# Substitutions in an antibody Fv against cytochrome c-551

Target, cytochrome c-551 from Pseudomonadota: MKSLSLLIAVGATVFSMSSMAAPDEDAAMKLAKDSGCTKCHSVDKTKKGPAYQKTAAKFKGKADAESKIYDSLTKPHKVKFEDGTEEEHKLVKSKDEAQIRNLVQWILAQ

Starting heavy chain (HC) and light chain (LC), each numbered sequentially: VH: EVQLVESGAEVKKPGSSVKVSCKASGGTLRYAVLTWVRQAPGQGLEWVGGFRIKRGTANYAQKFQGRVTITADESTSTAYMELTSLTSEDTAVYYCARLEFLEDDSNNPWGQGTLVTVSS VL: DIQLTQSPSSLSASVGDRVTITCQASQDIIKWLNWYQQKPGKAPNLLIYDADNLHTGVPSRFRGSGSGTDFTFTISSLQPEDIATYYCQQYSLKIQTFGQGTRLEIK

Computed backbone of the complex, before any changes:
């Protein structure tokens, strides 16, 4: 039986870490800045909002991670800060779903 | 909080090269663009090029393409700008500066400037 | 490459005057434009970032406005210490450009 020739294909699938397209970081950074996200968020330090590294860690392994971040960027909602004040969360300034999902992937990659 | 300290003044002959250093301290440079700007005596500011810290890539103004190389050494937090084939028109103060793209209000710190004098 | 054209190249004004400097970009740069003050013998200092935001610690008489290609820098009441050259700067992740500068003198 030469079904072990599928080991070559299985071996390729074991090393399929190259099969996922990385997000376009420049586009994501530009959209985040253009949308005002960087007024409250940084990659590695919590400001008014959590660091993106903390957001990525919070959603690690969760099946609904992408949809929850997408909704946070596109659906009106309020956020409460540590001093008890509330503000409307800023929404991304793009209607292009691919650009928005690229930003979501970039946030999750942090 | 980030401070930029440049190397000392240089006197060079035409046709030679100069390498100016810029050491950063007091902060993270992860998403910064390290920027080189020069100013000839009595003239305005002129962008020479920049180095993207996280990407490890440089971009240069078209005027300097082929004569300038910008590099960085993350282990020492130091960037370098080398300019070759010097002429008297390259006499200027060379500033390094840090531009934070993702930070909303940074002071965009500047080095103290390095005077490069090119004379025959 | 993007060009920035400042107007005027130089001006004189009296203490207390309103001063206006413009910067025009050769293409749309959104709001990615900073204003710097440079005094003789010193490195430039940031005054306004991203077109209309006052840098921390900068006096409120300084103001920026505009987007796209047309940007304005204003000093509402000129002070003696405002003698300097002022530059607009466009930036992106890859490319930066400075305007040619505006020299401001008192009187």

All structures and binding effects described here are computed, not measured.

## Heavy-chain loops

The first variant combines HC Y31N (CDR-H1), R52F (CDR-H2) and L102H (CDR-H3). Y31 packs against target M29 and V43, R52 forms a salt bridge with target D26, and L102 contacts target M29, T38 and W106. The predicted interface is far worse than that of the starting design, which remains the working design. No reliable pose emerges. Two nonpolar contacts and a charge pair change together, so no single substitution can be blamed.

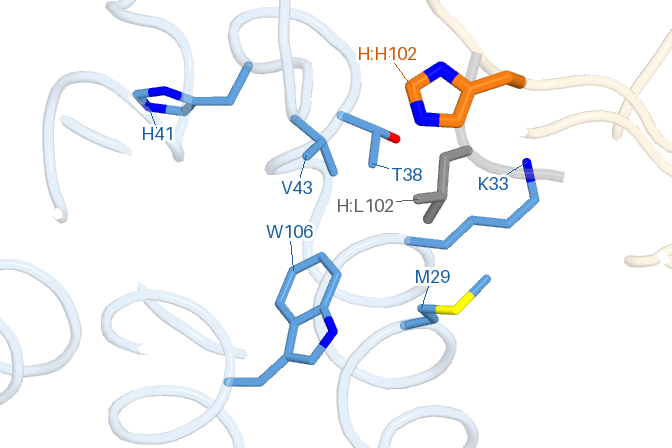
HC L102H overlaid on the earlier pose near target M29, T38 and W106, with the old side chain gray, the new one orange and target residues blue. Only one of the repeated predictions is pictured each time, with dashes for its possible hydrogen bonds; the discussion ignores those that don't recur across predictions.

HC R30Y replaces a CDR-H1 arginine that only grazes target D44. Binding probably persists about unchanged, and R30 is retained. The tyrosine finds no stable contact, and the salt bridge between HC E103 and target K47 disappears. Neither original interaction seems to contribute much.

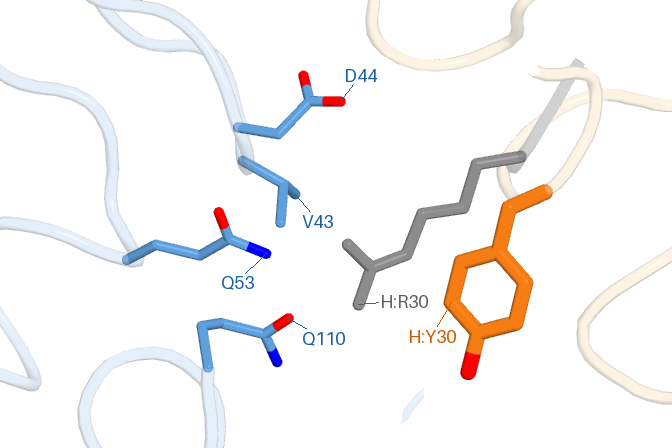
HC R30Y with target V43, D44, Q53 and Q110.

HC L102V shortens the side chain lying against target M29, T38 and W106. Carrying it, the binder is expected to attach far less firmly, and leucine stays. The complex cannot be modeled with confidence. Valine is also nonpolar, so the site probably needs leucine's reach and shape as well.

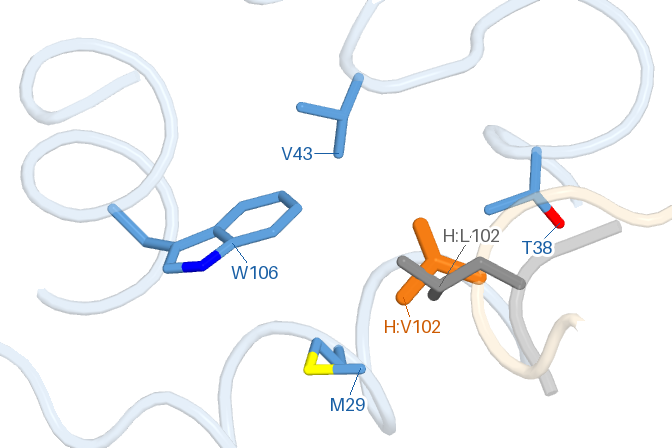
HC L102V with target M29, T38, V43 and W106.

## CDR-L3, CDR-H2 and CDR-H3

LC S92D places an acid in CDR-L3, where serine has no lasting target contact. In the model it appears to enhance binding, and it enters the working design. The aspartate makes no steady contact in this structure either, although neighboring LC L93 gains packing on target K30 and HC E103 loses its bridge to target K47. Negative charge may suit the lysine-bearing helix nearby, but the contacts do not settle the cause.

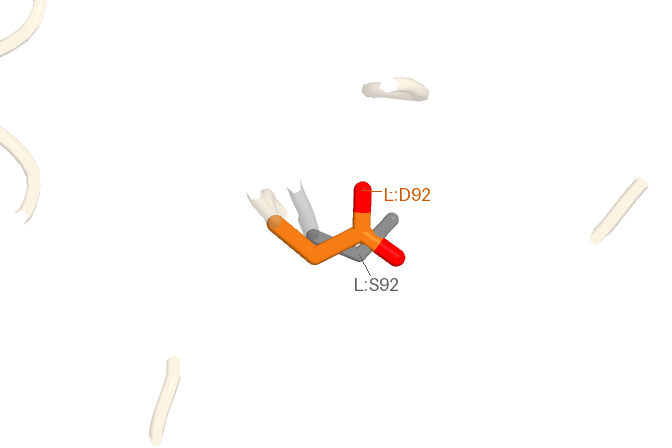
Close-up of LC S92D, with no target residue near enough to draw.

HC K54Y removes a CDR-H2 salt bridge to target E25. The predicted interface is better than that of the working design, and the substitution is carried forward. Y54 packs against target E25, D26 and M29 and hydrogen bonds to D26. HC R30 now pairs with E25, while HC Y31 gains a hydrogen bond to target W106 and packing on target Q110. HC R55 loses its bridge to D26. A broad ring with a polar tip plausibly covers this partly acidic, partly nonpolar surface better than lysine does.

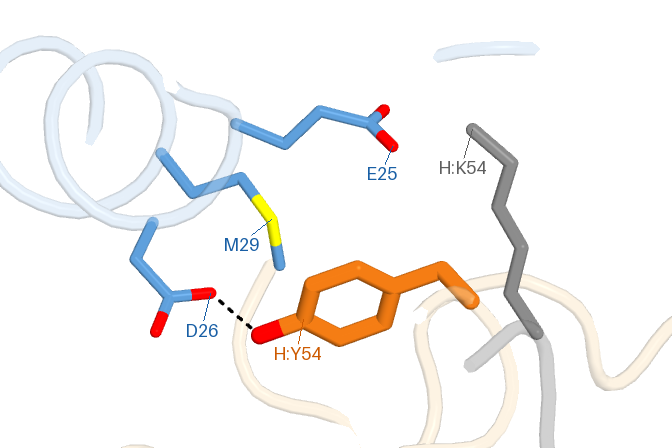
HC K54Y with target E25, D26 and M29.

HC L102G deletes the side chain that meets target M29, T38 and W106. Binding probably deteriorates sharply, and the variant is set aside. No dependable pose is found. As with valine, the likely cause is an unfilled nonpolar site, and glycine may also loosen the loop.

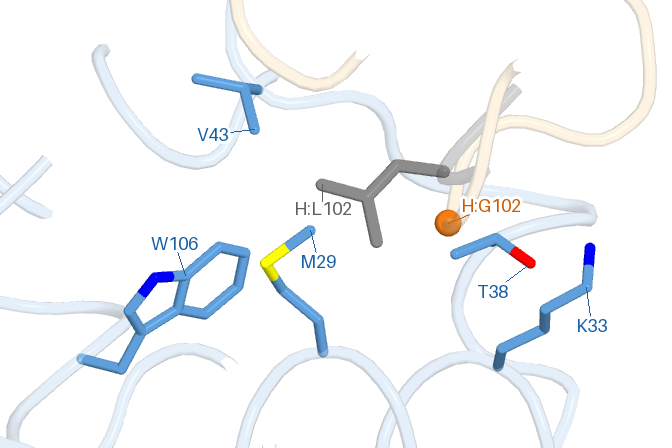
HC L102G overlaid on the earlier pose near target M29, T38 and W106.

LC D92Y replaces the aspartate, which in the current working design forms a salt bridge with target K30. The binder is predicted to attach much less firmly, so D92 is kept. The model yields no trustworthy complex. Because uncharged serine supported a pose, the ring's bulk probably matters in addition to the lost charge.

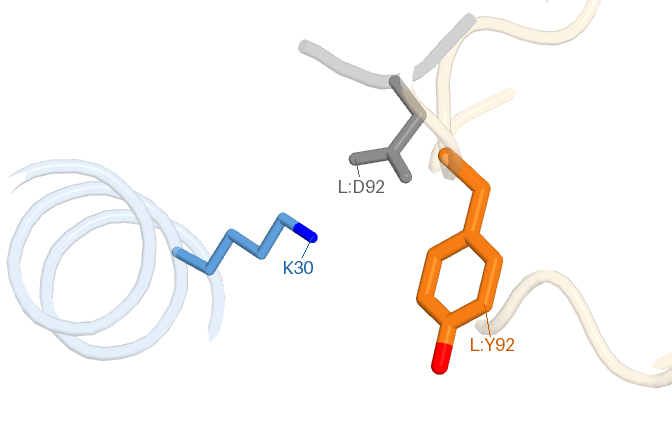
LC D92Y overlaid on the earlier pose beside target K30.

HC Y54I exchanges the ring that covers target E25, D26 and M29 for a branched aliphatic group. As modeled, this appears to impair binding, and tyrosine remains. Isoleucine only brushes E25. HC R55 regains its bridge to D26, but HC R30 loses its bridge to E25, and HC Y31 loses its packing on E25 and its hydrogen bond to target W106. Y54 thus seems to help seat CDR-H1, which hydrophobicity alone does not achieve.

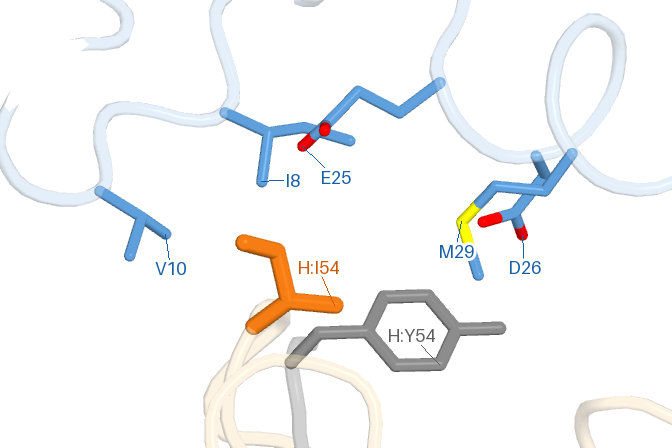
HC Y54I with target residues including E25, D26 and M29.

LC D92F puts a ring without a hydroxyl in place of the acid paired with target K30. The predicted interface is far worse than that of the working design, which is unchanged. Its placement on the target is again uncertain. Both aromatics fare alike, suggesting that this position suits a small polar residue, preferably an acidic one.

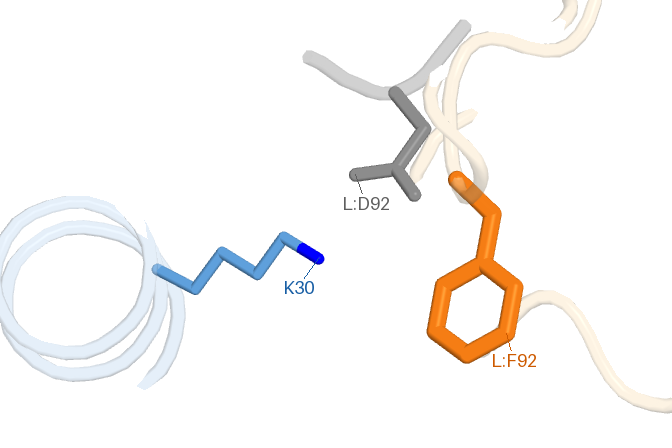
LC D92F overlaid on the earlier pose beside target K30.

## Contacts along the target's E25–D34 stretch

LC D50S removes the CDR-L2 salt bridge to target K33. Binding probably stays about the same, and the substitution is not adopted. Serine scarcely reaches K33. Also lost are the hydrogen bond from LC Y91 to K33, the packing of LC I30 on target D34, and the bridge from HC D104 to target K39. These contacts may add little, since exposed polar groups give up favorable interactions with water in order to pair.

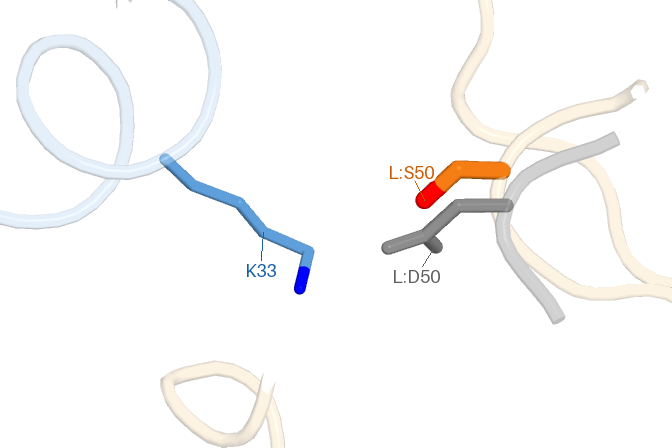
LC D50S with target K33.

The next variant combines HC L102Q with LC I30Y (CDR-L1) and LC L93M (CDR-L3). L102 contacts target M29, T38 and W106, I30 rests on target D34, and L93 packs against target D26, M29 and K30. The binder is expected to attach far less firmly, and all three are discarded. No credible pose is obtained. A polar amide at HC 102 could suffice, given that position's sensitivity, but the separate effects are unresolved.

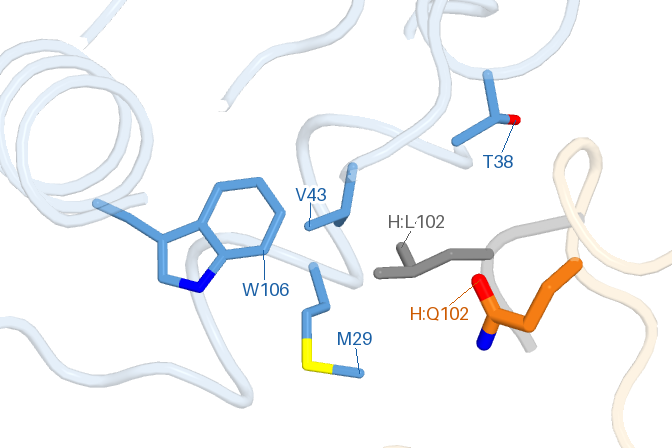
HC L102Q overlaid on the earlier pose near target M29, T38, V43 and W106.

HC R30K keeps the positive charge of a residue now bridged to target E25. The modeled substitution appears to leave binding essentially unaffected, and arginine stays. Lysine makes no persistent contact, and LC I30 comes away from target D34. Like the earlier tyrosine, it points to a tolerant position whose charge pair is dispensable.

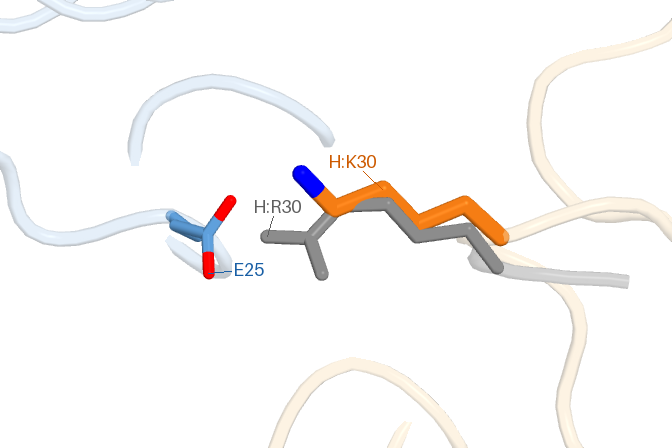
HC R30K with target E25.

LC W32G removes the CDR-L1 indole that packs against target K30 and K33. The predicted interface is much worse than that of the working design, so tryptophan is retained. Glycine has no stable target contact, and LC I30 again loses target D34. The ring probably provides a platform for the lysines' aliphatic stems. At K33, this packing seems to matter more than the salt bridge from LC D50.

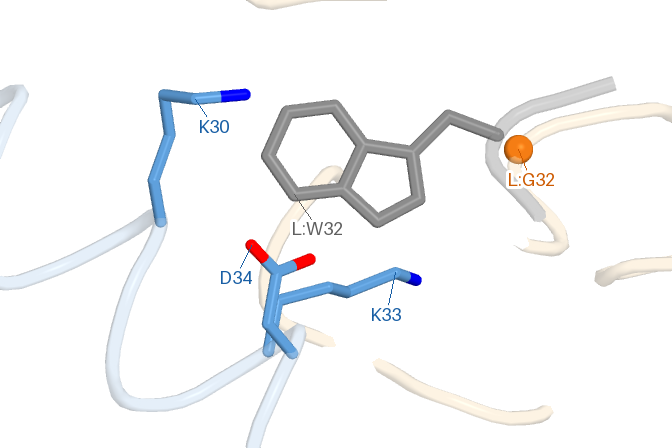
LC W32G with target K30, K33 and D34.

## CDR-H1 and neighboring loops

HC L29R (CDR-H1), I53P (CDR-H2) and L99F (CDR-H3) together replace three residues with no steady target contact. Binding probably improves, and all three join the working design. R29 forms a salt bridge with target D44, whereas P53 and F99 make no lasting contact. HC R55 recovers its bridge to target D26, and LC I30 leaves target D34. The added charge pairs may help, as may changes in loop shape, but no substitution can be credited alone.

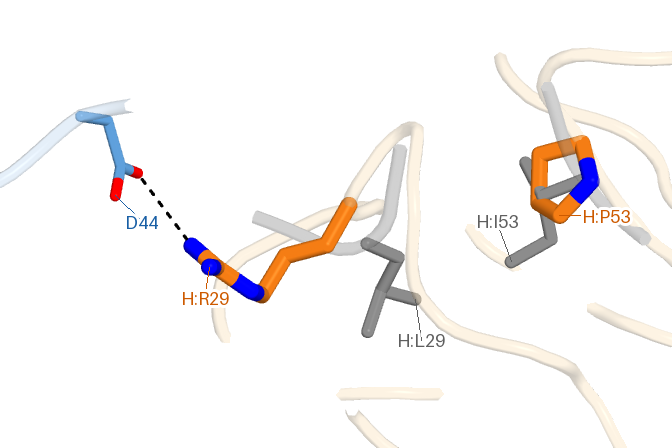
HC L29R and I53P with target D44.

HC Y31F removes the hydroxyl from a tyrosine that now hydrogen bonds to target E25, W106 and Q110 and packs against these and target M29 and V43. The binder is predicted to attach far less firmly, and Y31 is kept. Phenylalanine still packs on E25, M29 and V43 but makes none of the hydrogen bonds. HC Y54 loses target D26 and M29, and HC R29 comes close to the like-charged target K45, although HC R30 gains a hydrogen bond to Q110. The hydroxyl probably fixes the ring's position and, through it, the surrounding loops.

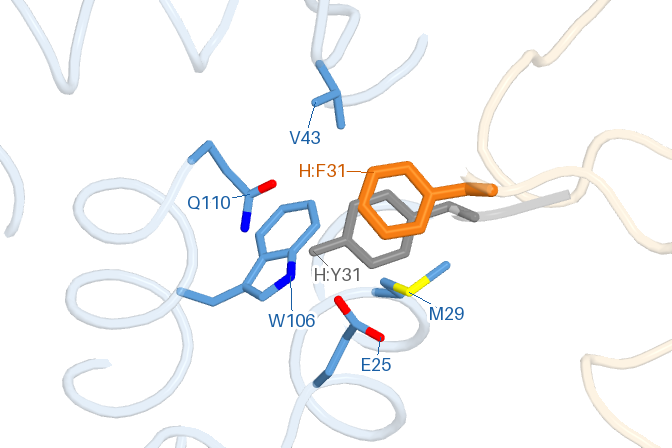
HC Y31F with target E25, M29, V43, W106 and Q110.

HC Y31G removes both ring and hydroxyl from the same site. In the model this appears to impair binding severely, and the working design stands. Glycine makes only marginal contact with target M29. HC R30 picks up target V43 and Q110, but HC Y54 again loses target D26 and M29. Together with phenylalanine, this suggests that the site needs the complete tyrosine.

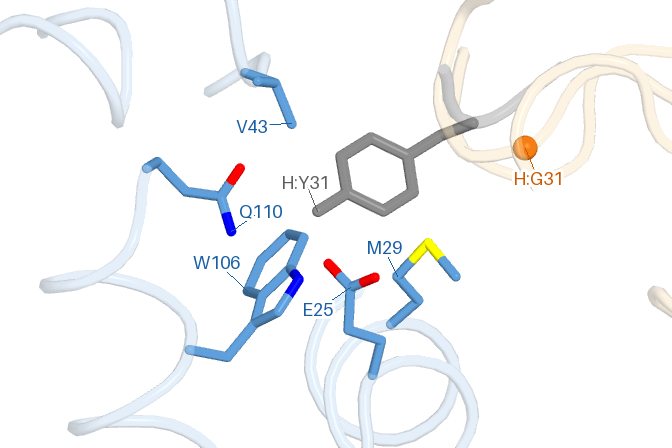
HC Y31G with target E25, M29, V43, W106 and Q110.

## The interface as a whole

The best design carries HC L29R, I53P, K54Y and L99F with LC S92D. It is predicted to bind far better than the starting design, and its interface is modeled with moderate confidence.

Final sequences: VH: EVQLVESGAEVKKPGSSVKVSCKASGGTRRYAVLTWVRQAPGQGLEWVGGFRPYRGTANYAQKFQGRVTITADESTSTAYMELTSLTSEDTAVYYCARFEFLEDDSNNPWGQGTLVTVSS VL: DIQLTQSPSSLSASVGDRVTITCQASQDIIKWLNWYQQKPGKAPNLLIYDADNLHTGVPSRFRGSGSGTDFTFTISSLQPEDIATYYCQQYDLKIQTFGQGTRLEIK

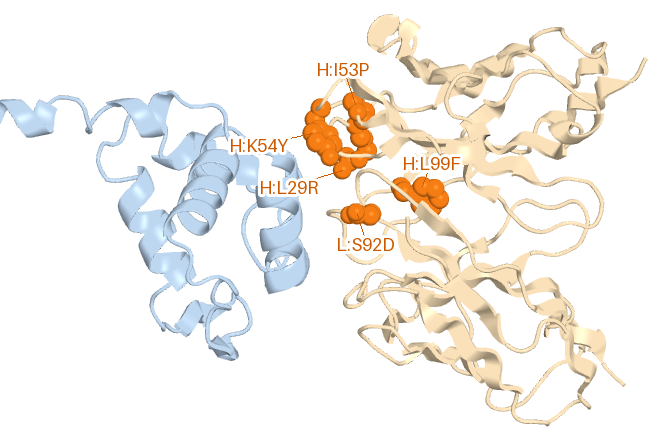
The final complex, with the target pale blue, the binder pale orange and side chains that differ from the start as orange spheres.

The predictions favor close packing around target M29, supported by hydrogen bonds. This calls for leucine at HC 102, reaching target T38 and W106, tyrosine at HC 31, bonding to target E25, W106 and Q110, and tyrosine at HC 54, bonding to target D26. Target K30 and K33 favor a large aromatic at LC 32 and a small acid at LC 92. HC F101 and LC L93 also pack on this helix, though neither is tested alone.

Basic residues at HC 29, 52 and 55 complement target D44 and D26 in the model, but their individual value is unknown, and the salt bridges from HC 30 and LC 50 appear optional. The predictions argue against shrinking HC 102, removing the hydroxyl at HC 31 or the ring at HC 54 or LC 32, and placing an aromatic at LC 92.